Researcher: The target is a diacylglycerol kinase family protein from Gammaproteobacteria: MLACAALTWKYRMTTPRWRLILNGKSAGNDELRDAVGHWRGQGVQLEVRVTWEDGDAERYVAEAINHGVDVIVAAGGDGTLSAVAETLAHREEPAEALPSLALI

The starting nanobody is: EVKLVESGGGLVQPGGSLRLSCAASGSTISIDTMGWYRQTPGKQRDLVADIDVGGTTSYGDSVKGRFTISRDNTKNTVYLQMNSLKPEDTAVYYCYGLDLRLRLYWGQGTQVTVSS

Structure prediction before any mutation:
């Protein structure tokens, strides 16, 4: 089971919403598939998005913030992980308004 | 084996409309995320729109307000309503889908040409 850090994010009282951002090359990873099945079984509302080109990860992160997503999970090679992490790091919102990040 | 089949492409005048369809066939596996990307000759491809099983949509900046993605989960079919078409929308449009086991599928594409 992929471990997510004990979640310390601010004060969500609704069904948790997570966004998984993955590079298409990471599709088919068995451990990731098992984790997704487990998260959904636990009631996580999981939105899955596939990156195709430069800029996609950044767009998906911005959308996740605007939609009130609780956790962004980034899966893939170093490029995808870096794009997601860097986008979050450069946001001007206070930390409590931003989703938590899990890298896998 | 899941196959994605696109339809609805063609030639249309600027300002016109087309509706693309993409049906997943050959499997009972539910498709999670479905969407469209397009390839213009000489340019890199761009994401047009996608929609997940919960109905949450995403649009590329160049098509927001003009294109609408929707899906019929009972038919495993995604639709792209394209309005106010411009010459720069000319491209091959590819459907893609991600199943619940994160297997990625795409079609062979359908040509859309916007020309006066």
């Amino acid at each position: 089971m992929l471990a997510c850090a004990a979640l310390t994010w601010k004060y969500r009282m609704t069904t948790p919403r997570w966004r998984l951002i993955l590079n298409g090359k990471s599709a088919g990873n068995d451990e990731l598939r098992d984790a997704v099945g487990h998260w959904r079984g636990q009631g996580v509302q999981l939105e899955v998005r596939v990156t195709w080109e430069d800029g996609d990860a950044e767009r998906y992160v911005a959308e996740a913030i605007n939609h009130g997503v609780d956790v962004i999970v980034a899966a893939g090679g170093d490029g995808t992980l870096s794009a997601v992490a860097e986008t979050l790091a450069h946001r001007e919102e206070p930390a409590e308004a931003l989703p938590s990040l899990a890298l896998i | 084996e899941v196959k994605l089949v696109e339809s609805g492409g063609g030639l249309v005048q600027p300002g016109g409309s087309l509706r693309l369809s993409c049906a997943a066939s050959g499997s009972t596996i539910s498709i999670d995320t479905m969407g469209w990307y397009r390839q213009t000759p000489g340019k890199q491809r761009d994401l047009v729109a996608d929609i997940d099983v919960g109905g949450t949509t995403s649009y590329g900046d160049s098509v927001k307000g003009r294109f609408t993605i929707s899906r019929d989960n009972t038919k495993n079919t995604v639709y792209l309503q394209m309005n106010s078409l411009k010459p720069e929308d000319t491209a091959v449009y590819y459907c893609y889908g991600l199943d619940l086991r994160l297997r990625l599928y795409w079609g062979q594409g359908t040509q859309v040409t916007v020309s006066s």

Modeller: All structures and effects on binding here are computed predictions, not measurements.

Researcher: The first step makes Asp50→Gly and Tyr96→Gly in the nanobody, with each chain numbered sequentially. Asp50, in CDR2, salt-bridges target Arg49 and hydrogen-bonds target Tyr60; Tyr96, in CDR3, rests against target Trp52. Is predicted binding increased, decreased or unchanged?

Modeller: Decreased, so the starting design remains our template. No reliable pose emerges, plausibly because glycine removes both the charge pairing and the aromatic packing.

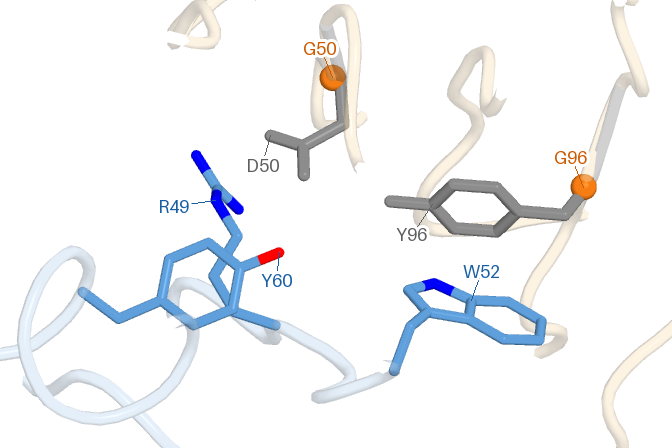
Asp50→Gly and Tyr96→Gly overlaid on the template pose near target Arg49, Trp52 and Tyr60, with old side chains gray, new ones orange and target residues blue. Here and below, any dashes link polar atoms that lie close in one sampled model; the text counts only contacts that most of the models share.

Researcher: Next, in CDR2, come Asp50→Ile, Asp52→Arg and Ser58→Thr. Both aspartates pair with target Arg49, and Ser58 hydrogen-bonds target Glu63. Tighter or looser?

Modeller: Looser, the prediction says, with no settled placement. Removing both acids and bringing a positive charge toward target Arg49 probably turns attraction into repulsion.

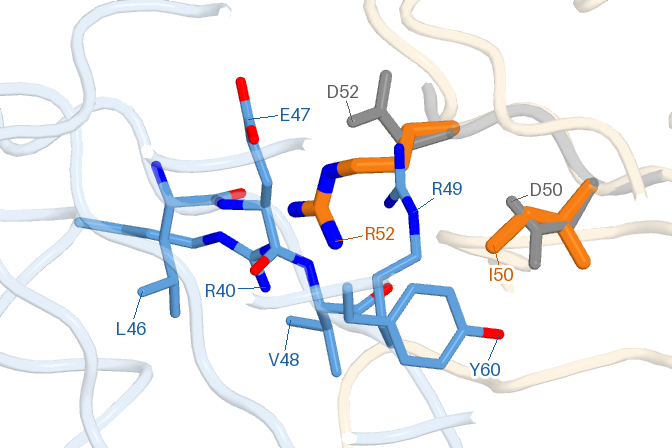
Asp52→Arg and Asp50→Ile overlaid near target Glu47, Arg49 and Tyr60.

Researcher: What's the verdict on Asp50→Val with Tyr96→Phe, at the contacts with target Arg49, Tyr60 and Trp52?

Modeller: Unfavorable: weaker predicted binding and an uncertain pose. Phenylalanine keeps the ring, so the missing acid is the likelier cause, though neither mutation is isolated.

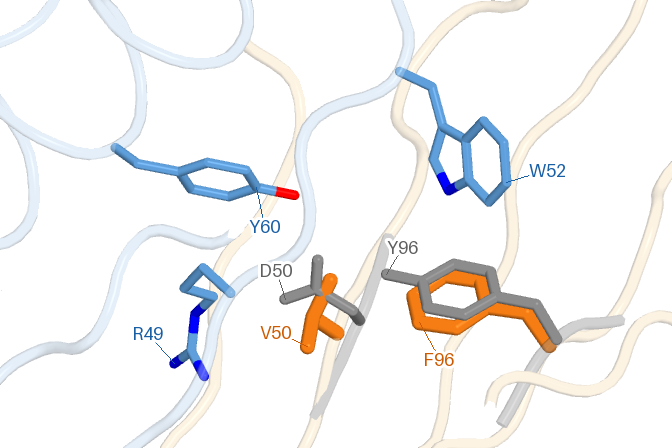
Asp50→Val and Tyr96→Phe beside target Arg49, Trp52 and Tyr60.

Researcher: Binder Thr33, in CDR1, hydrogen-bonds target Val48's backbone. Binder Arg101, in CDR3, touches target Arg33 and hydrogen-bonds it through its backbone. How does Thr33→Ile with Arg101→Gly stack up against the template?

Modeller: Behind it in predicted binding, with no dependable pose. Glycine might loosen the loop, but the two effects can't be separated.

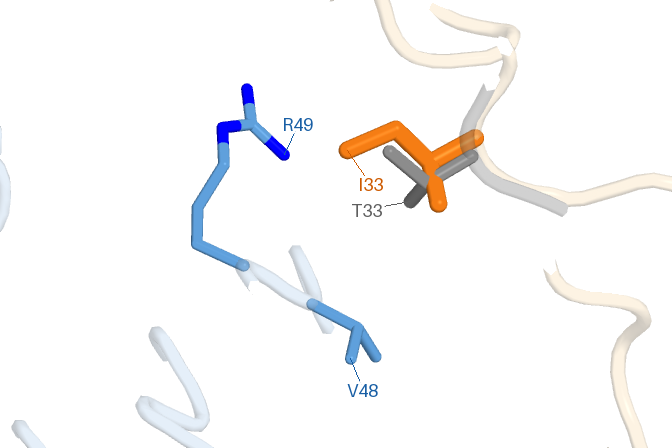
Thr33→Ile beside target Val48 and Arg49.

Researcher: Take Asp50→Gly, Thr56→Lys and Leu102→Gln. Asp50 and Thr56's backbone engage target Arg49; Leu102, in CDR3, lies against target Leu32 and Arg33. Is this variant worse?

Modeller: Yes, it is predicted to be worse, and its placement is unclear. Lysine may be unwelcome near arginine, and glutamine less suited to a nonpolar contact.

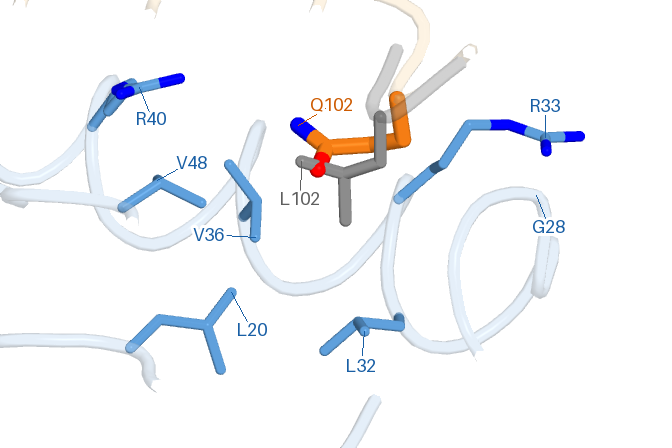
Leu102→Gln overlaid near target Leu32, Arg33 and Val36.

Researcher: How would you classify Asp32→Gly, Leu98→Phe and Leu104→Phe? Asp32, in CDR1, salt-bridges target Arg40, while these CDR3 leucines cover target Val48, Val50 and Trp52.

Modeller: Predicted binding is decreased, without a trustworthy pose. Glycine cannot keep the salt bridge, and two rings may crowd the surface.

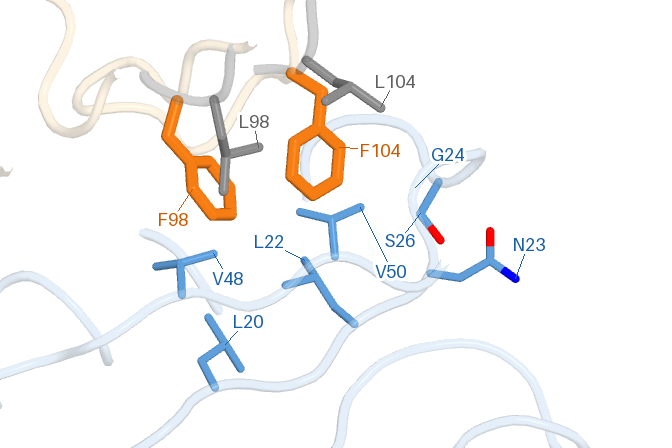
Leu98→Phe and Leu104→Phe beside target Leu22, Val48 and Val50.

Researcher: Tighter or looser after Thr33→Ile, Asp52→Glu and Leu104→Asp? The old residues meet the target at Val48, at Arg49, and at Val50 and Trp52, respectively.

Modeller: Looser as modelled, with no clear docking. Placing aspartate's charge against nonpolar side chains is one plausible cost.

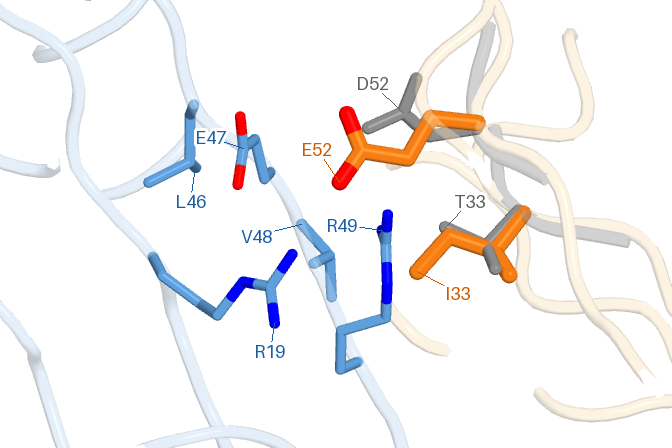
Asp52→Glu and Thr33→Ile overlaid near target Glu47, Val48 and Arg49.

Researcher: Binder Tyr96 contacts target Trp52, and binder Leu98 covers target Val48 and Val50. What's the verdict on Tyr96→Ser with Leu98→Asp?

Modeller: Unfavorable: weaker binding is expected, and the pose is unresolved. Small polar residues probably cover this hydrophobic patch poorly.

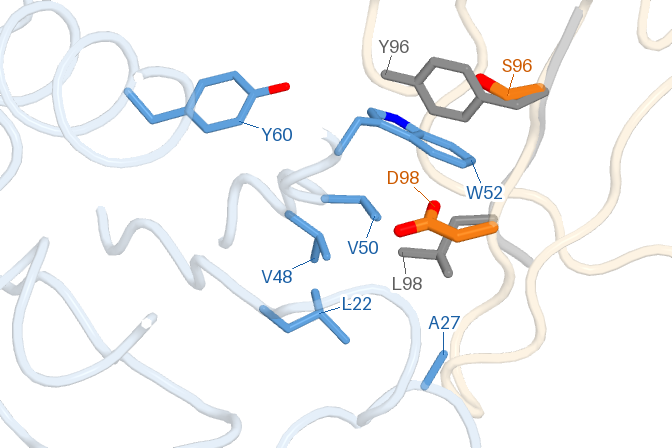
Leu98→Asp and Tyr96→Ser overlaid near target Val48, Val50 and Trp52.

Researcher: How does Asp50→Arg with Leu102→Phe compare with the template? Asp50 pairs with target Arg49; Leu102 touches target Leu32 and Arg33.

Modeller: It falls behind in the prediction, with no firm pose. Arginine may repel target Arg49, which leaves phenylalanine's own effect unknown.

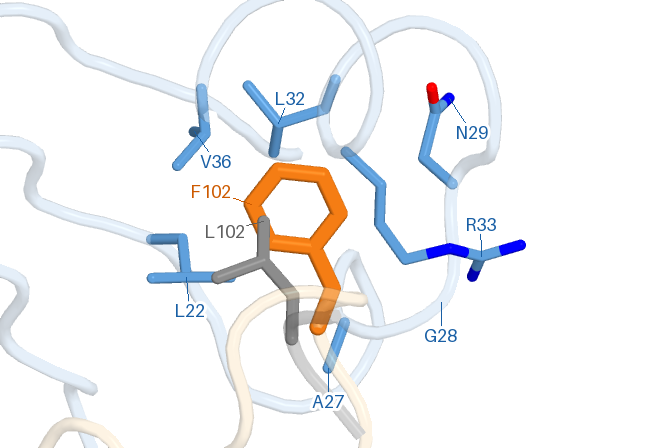
Leu102→Phe overlaid near target Leu22, Leu32, Arg33 and Val36.

Researcher: Is a variant with Asp32→Phe, Thr56→Arg and Leu104→Asp worse? The originals meet the target at Arg40, at Arg49, and at Val50 and Trp52.

Modeller: Yes, computed binding is worse and the arrangement uncertain. A lost salt bridge, neighbouring positive charges and an acid on nonpolar surface could each contribute.

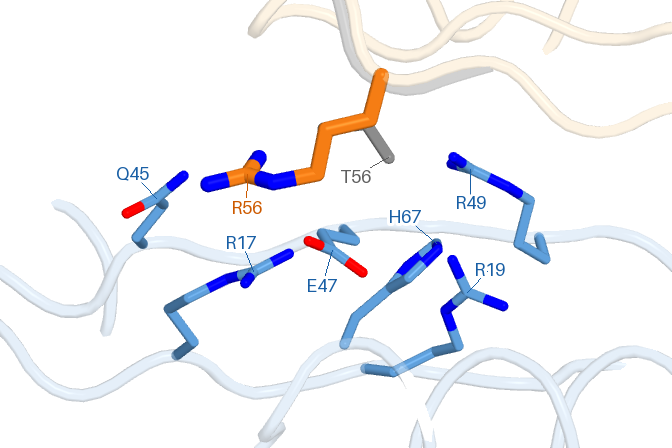
Thr56→Arg overlaid near target Arg19, Glu47 and Arg49.

Researcher: Tyr96→Ile and Arg101→Tyr replace residues lying against target Trp52 and Arg33. Increased, decreased or unchanged?

Modeller: Decreased, by prediction, so the template is still the starting design. There is no reliable pose to interpret, though isoleucine may fit tryptophan less well than a flat ring does.

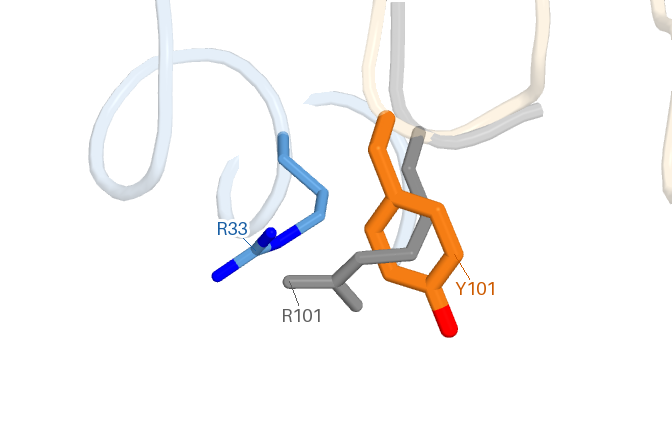
Arg101→Tyr beside target Arg33.

Researcher: Now Tyr59→His, Arg101→Asp and Leu102→Phe. Tyr59, in CDR2, grazes target Arg59 and Glu63; Arg101 sits by like-charged target Arg33; Leu102 touches target Leu32 and Arg33. Tighter or looser?

Modeller: Tighter in the prediction, and all three enter the template. Asp101 salt-bridges target Arg33, Phe102 additionally reaches target Leu20, Leu22, Val36 and Val48, and His59 stays peripheral. Binder Leu98 loses its packing on target Val48 and Val50. Fuller hydrophobic contact and relieved repulsion probably help, but their shares are unknown.

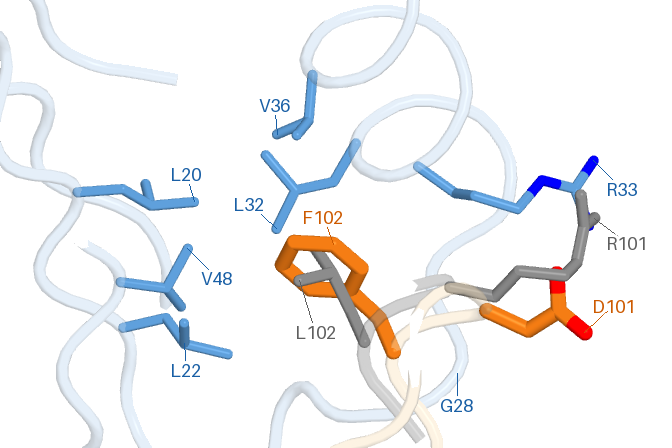
Leu102→Phe and Arg101→Asp beside target Leu20, Leu22, Arg33 and Val36.

Researcher: Binder Leu98 now only brushes target Leu22, Val48 and Val50, while binder Leu104 contacts target Gly24 and Trp52. What's the verdict on Leu98→Met with Leu104→Pro?

Modeller: Favorable: much stronger predicted binding, and both are kept. Met98 settles against target Gly24 and Val50, and Pro104 retains target Trp52. In the binder's framework, Tyr37 gains a hydrogen bond to target Asp56 and Leu47 reaches target Arg59, although Phe102 loses its backbone bond to target Gly28. Flexible methionine may fit better while proline steadies the loop.

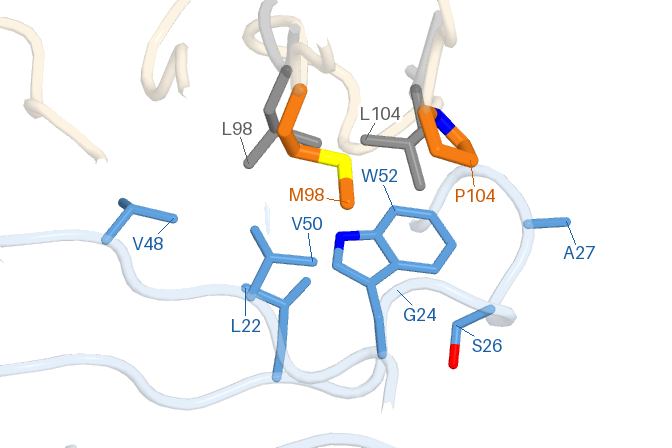
Leu104→Pro and Leu98→Met beside target Gly24, Val50 and Trp52.

Researcher: How does the combination of Asp32→His, Asp50→Ser and Tyr96→Leu stack up? The acids pair with target Arg40 and Arg49; Tyr96 covers target Val50 and Trp52.

Modeller: Behind the template, as modelled. The pose shifts: His32 only skims target Arg40, Ser50 has no steady partner, and Leu96 keeps just target Val50. Losing two salt bridges and the aromatic contact probably explains it.

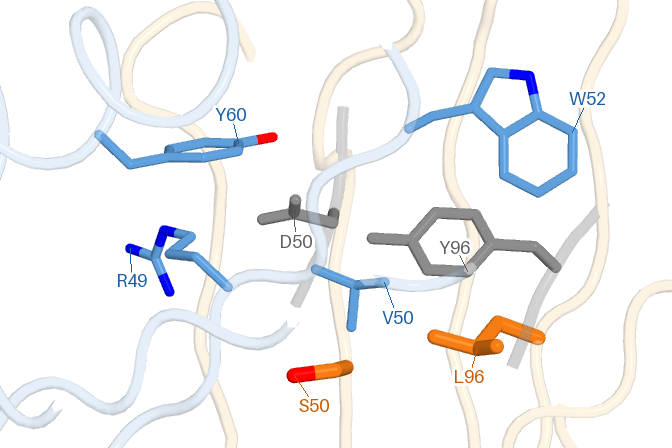
Tyr96→Leu and Asp50→Ser beside target Arg49, Val50, Trp52 and Tyr60.

Researcher: Binder Asp52 touches target Glu47 and salt-bridges target Arg49. Is Asp52→His alone worse?

Modeller: Yes, predicted binding is far worse. Histidine touches both residues but makes no salt bridge, and binder Asp32 loses its bridge to target Arg40. Contact apparently cannot substitute for charge here.

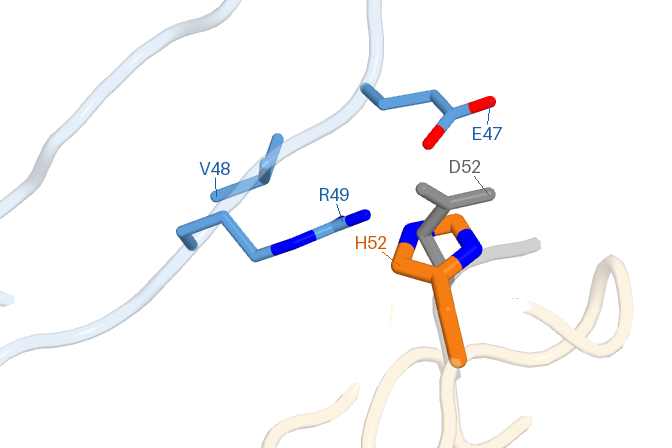
Asp52→His beside target Glu47, Val48 and Arg49.

Researcher: Classify Tyr96→Arg with Phe102→Leu. Tyr96 covers target Val50 and Trp52; Phe102 nestles among target Leu20, Leu22, Leu32, Arg33 and Val36.

Modeller: Predicted binding is greatly decreased, with no convincing pose. Leucine probably fills the pocket less fully, while arginine brings charge to a nonpolar patch.

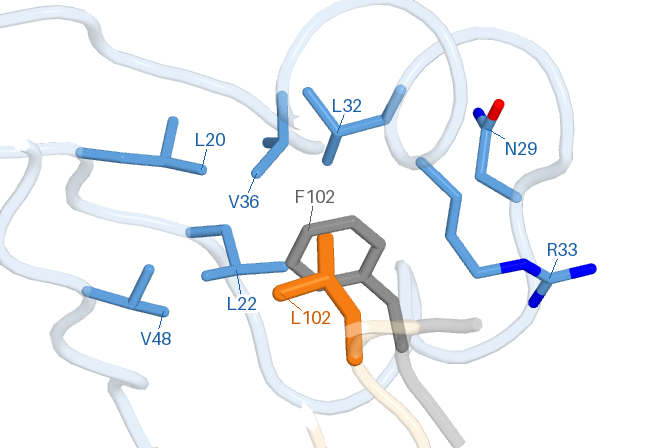
Phe102→Leu beside target Leu20, Leu22, Leu32 and Val36.

Researcher: Tighter or looser after Thr33→Ile alone? Threonine still hydrogen-bonds target Val48's backbone.

Modeller: Tighter as computed, so it joins the template. Ile33 lies against target Arg49, and binder Met98 reaches target Leu22. The packing seems to outweigh the hydrogen bond. Earlier losses with this mutation may reflect its companions or the older template.

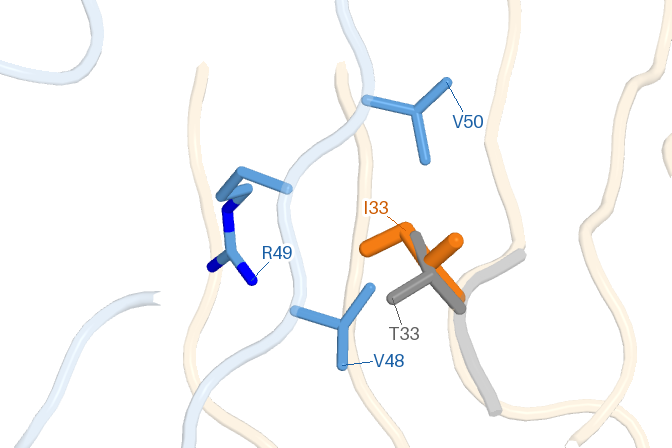
Thr33→Ile beside target Val48, Arg49 and Val50.

Researcher: Binder Asp101 salt-bridges target Arg33 and shares a backbone hydrogen bond with target Asn29. What's the verdict on Asp101→Ala?

Modeller: Indifferent: no real predicted change, so aspartate stays. Alanine keeps the backbone bond, suggesting that this salt bridge adds little.

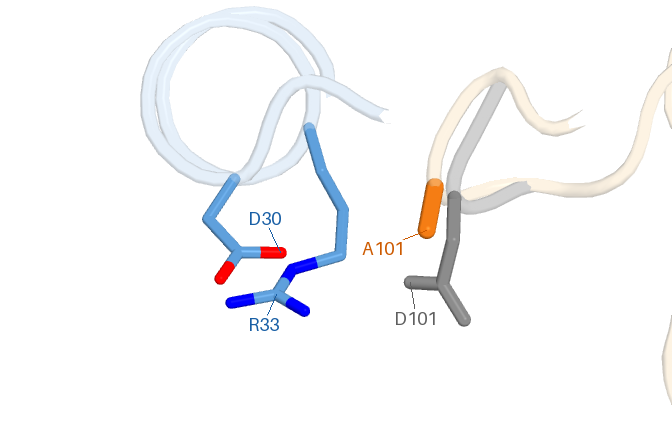
Asp101→Ala beside target Asp30 and Arg33.

Researcher: Binder Asp32 pairs with target Arg40 and touches target Val48. How does Asp32→Gly compare with the template?

Modeller: Far behind in predicted binding. Glycine makes no stable contact, and binder Thr56 and Phe102 lose touch with target Glu47 and Val48, respectively. The aspartate probably anchors this edge.

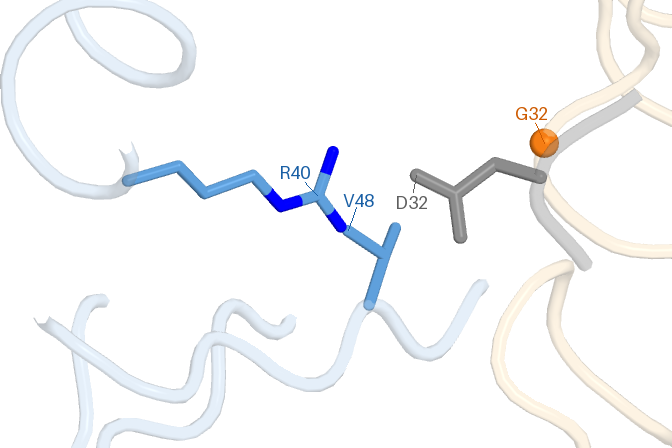
Asp32→Gly beside target Arg40 and Val48.

Researcher: Which design is best overall?

Modeller: The one carrying Thr33→Ile, Tyr59→His, Leu98→Met, Arg101→Asp, Leu102→Phe and Leu104→Pro. It is predicted to bind far better than the start, with moderate confidence in its interface: EVKLVESGGGLVQPGGSLRLSCAASGSTISIDIMGWYRQTPGKQRDLVADIDVGGTTSHGDSVKGRFTISRDNTKNTVYLQMNSLKPEDTAVYYCYGMDLDFRPYWGQGTQVTVSS

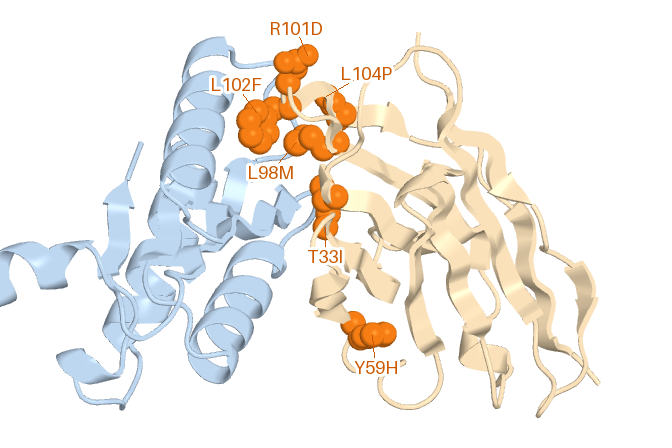
The final complex, with the target pale blue, the binder pale orange and side chains that differ from the start as orange spheres.

Researcher: What does this target want from a binder?

Modeller: The predictions favor aspartates at binder positions 32 and 52, facing target Arg40 and Arg49, and isoleucine at 33; single mutations support all three. Evidence from combined mutations favors binder Asp50 by target Arg49, Tyr96 against target Trp52, Phe102 in the target's leucine-lined pocket, and Met98 with Pro104 over target Val50 and Trp52. Binder position 101 accepts alanine about as well as aspartate. The predictions disfavor removing the acids facing target Arg40 and Arg49, adding positive charge there, or putting charged or small polar side chains on the hydrophobic patch.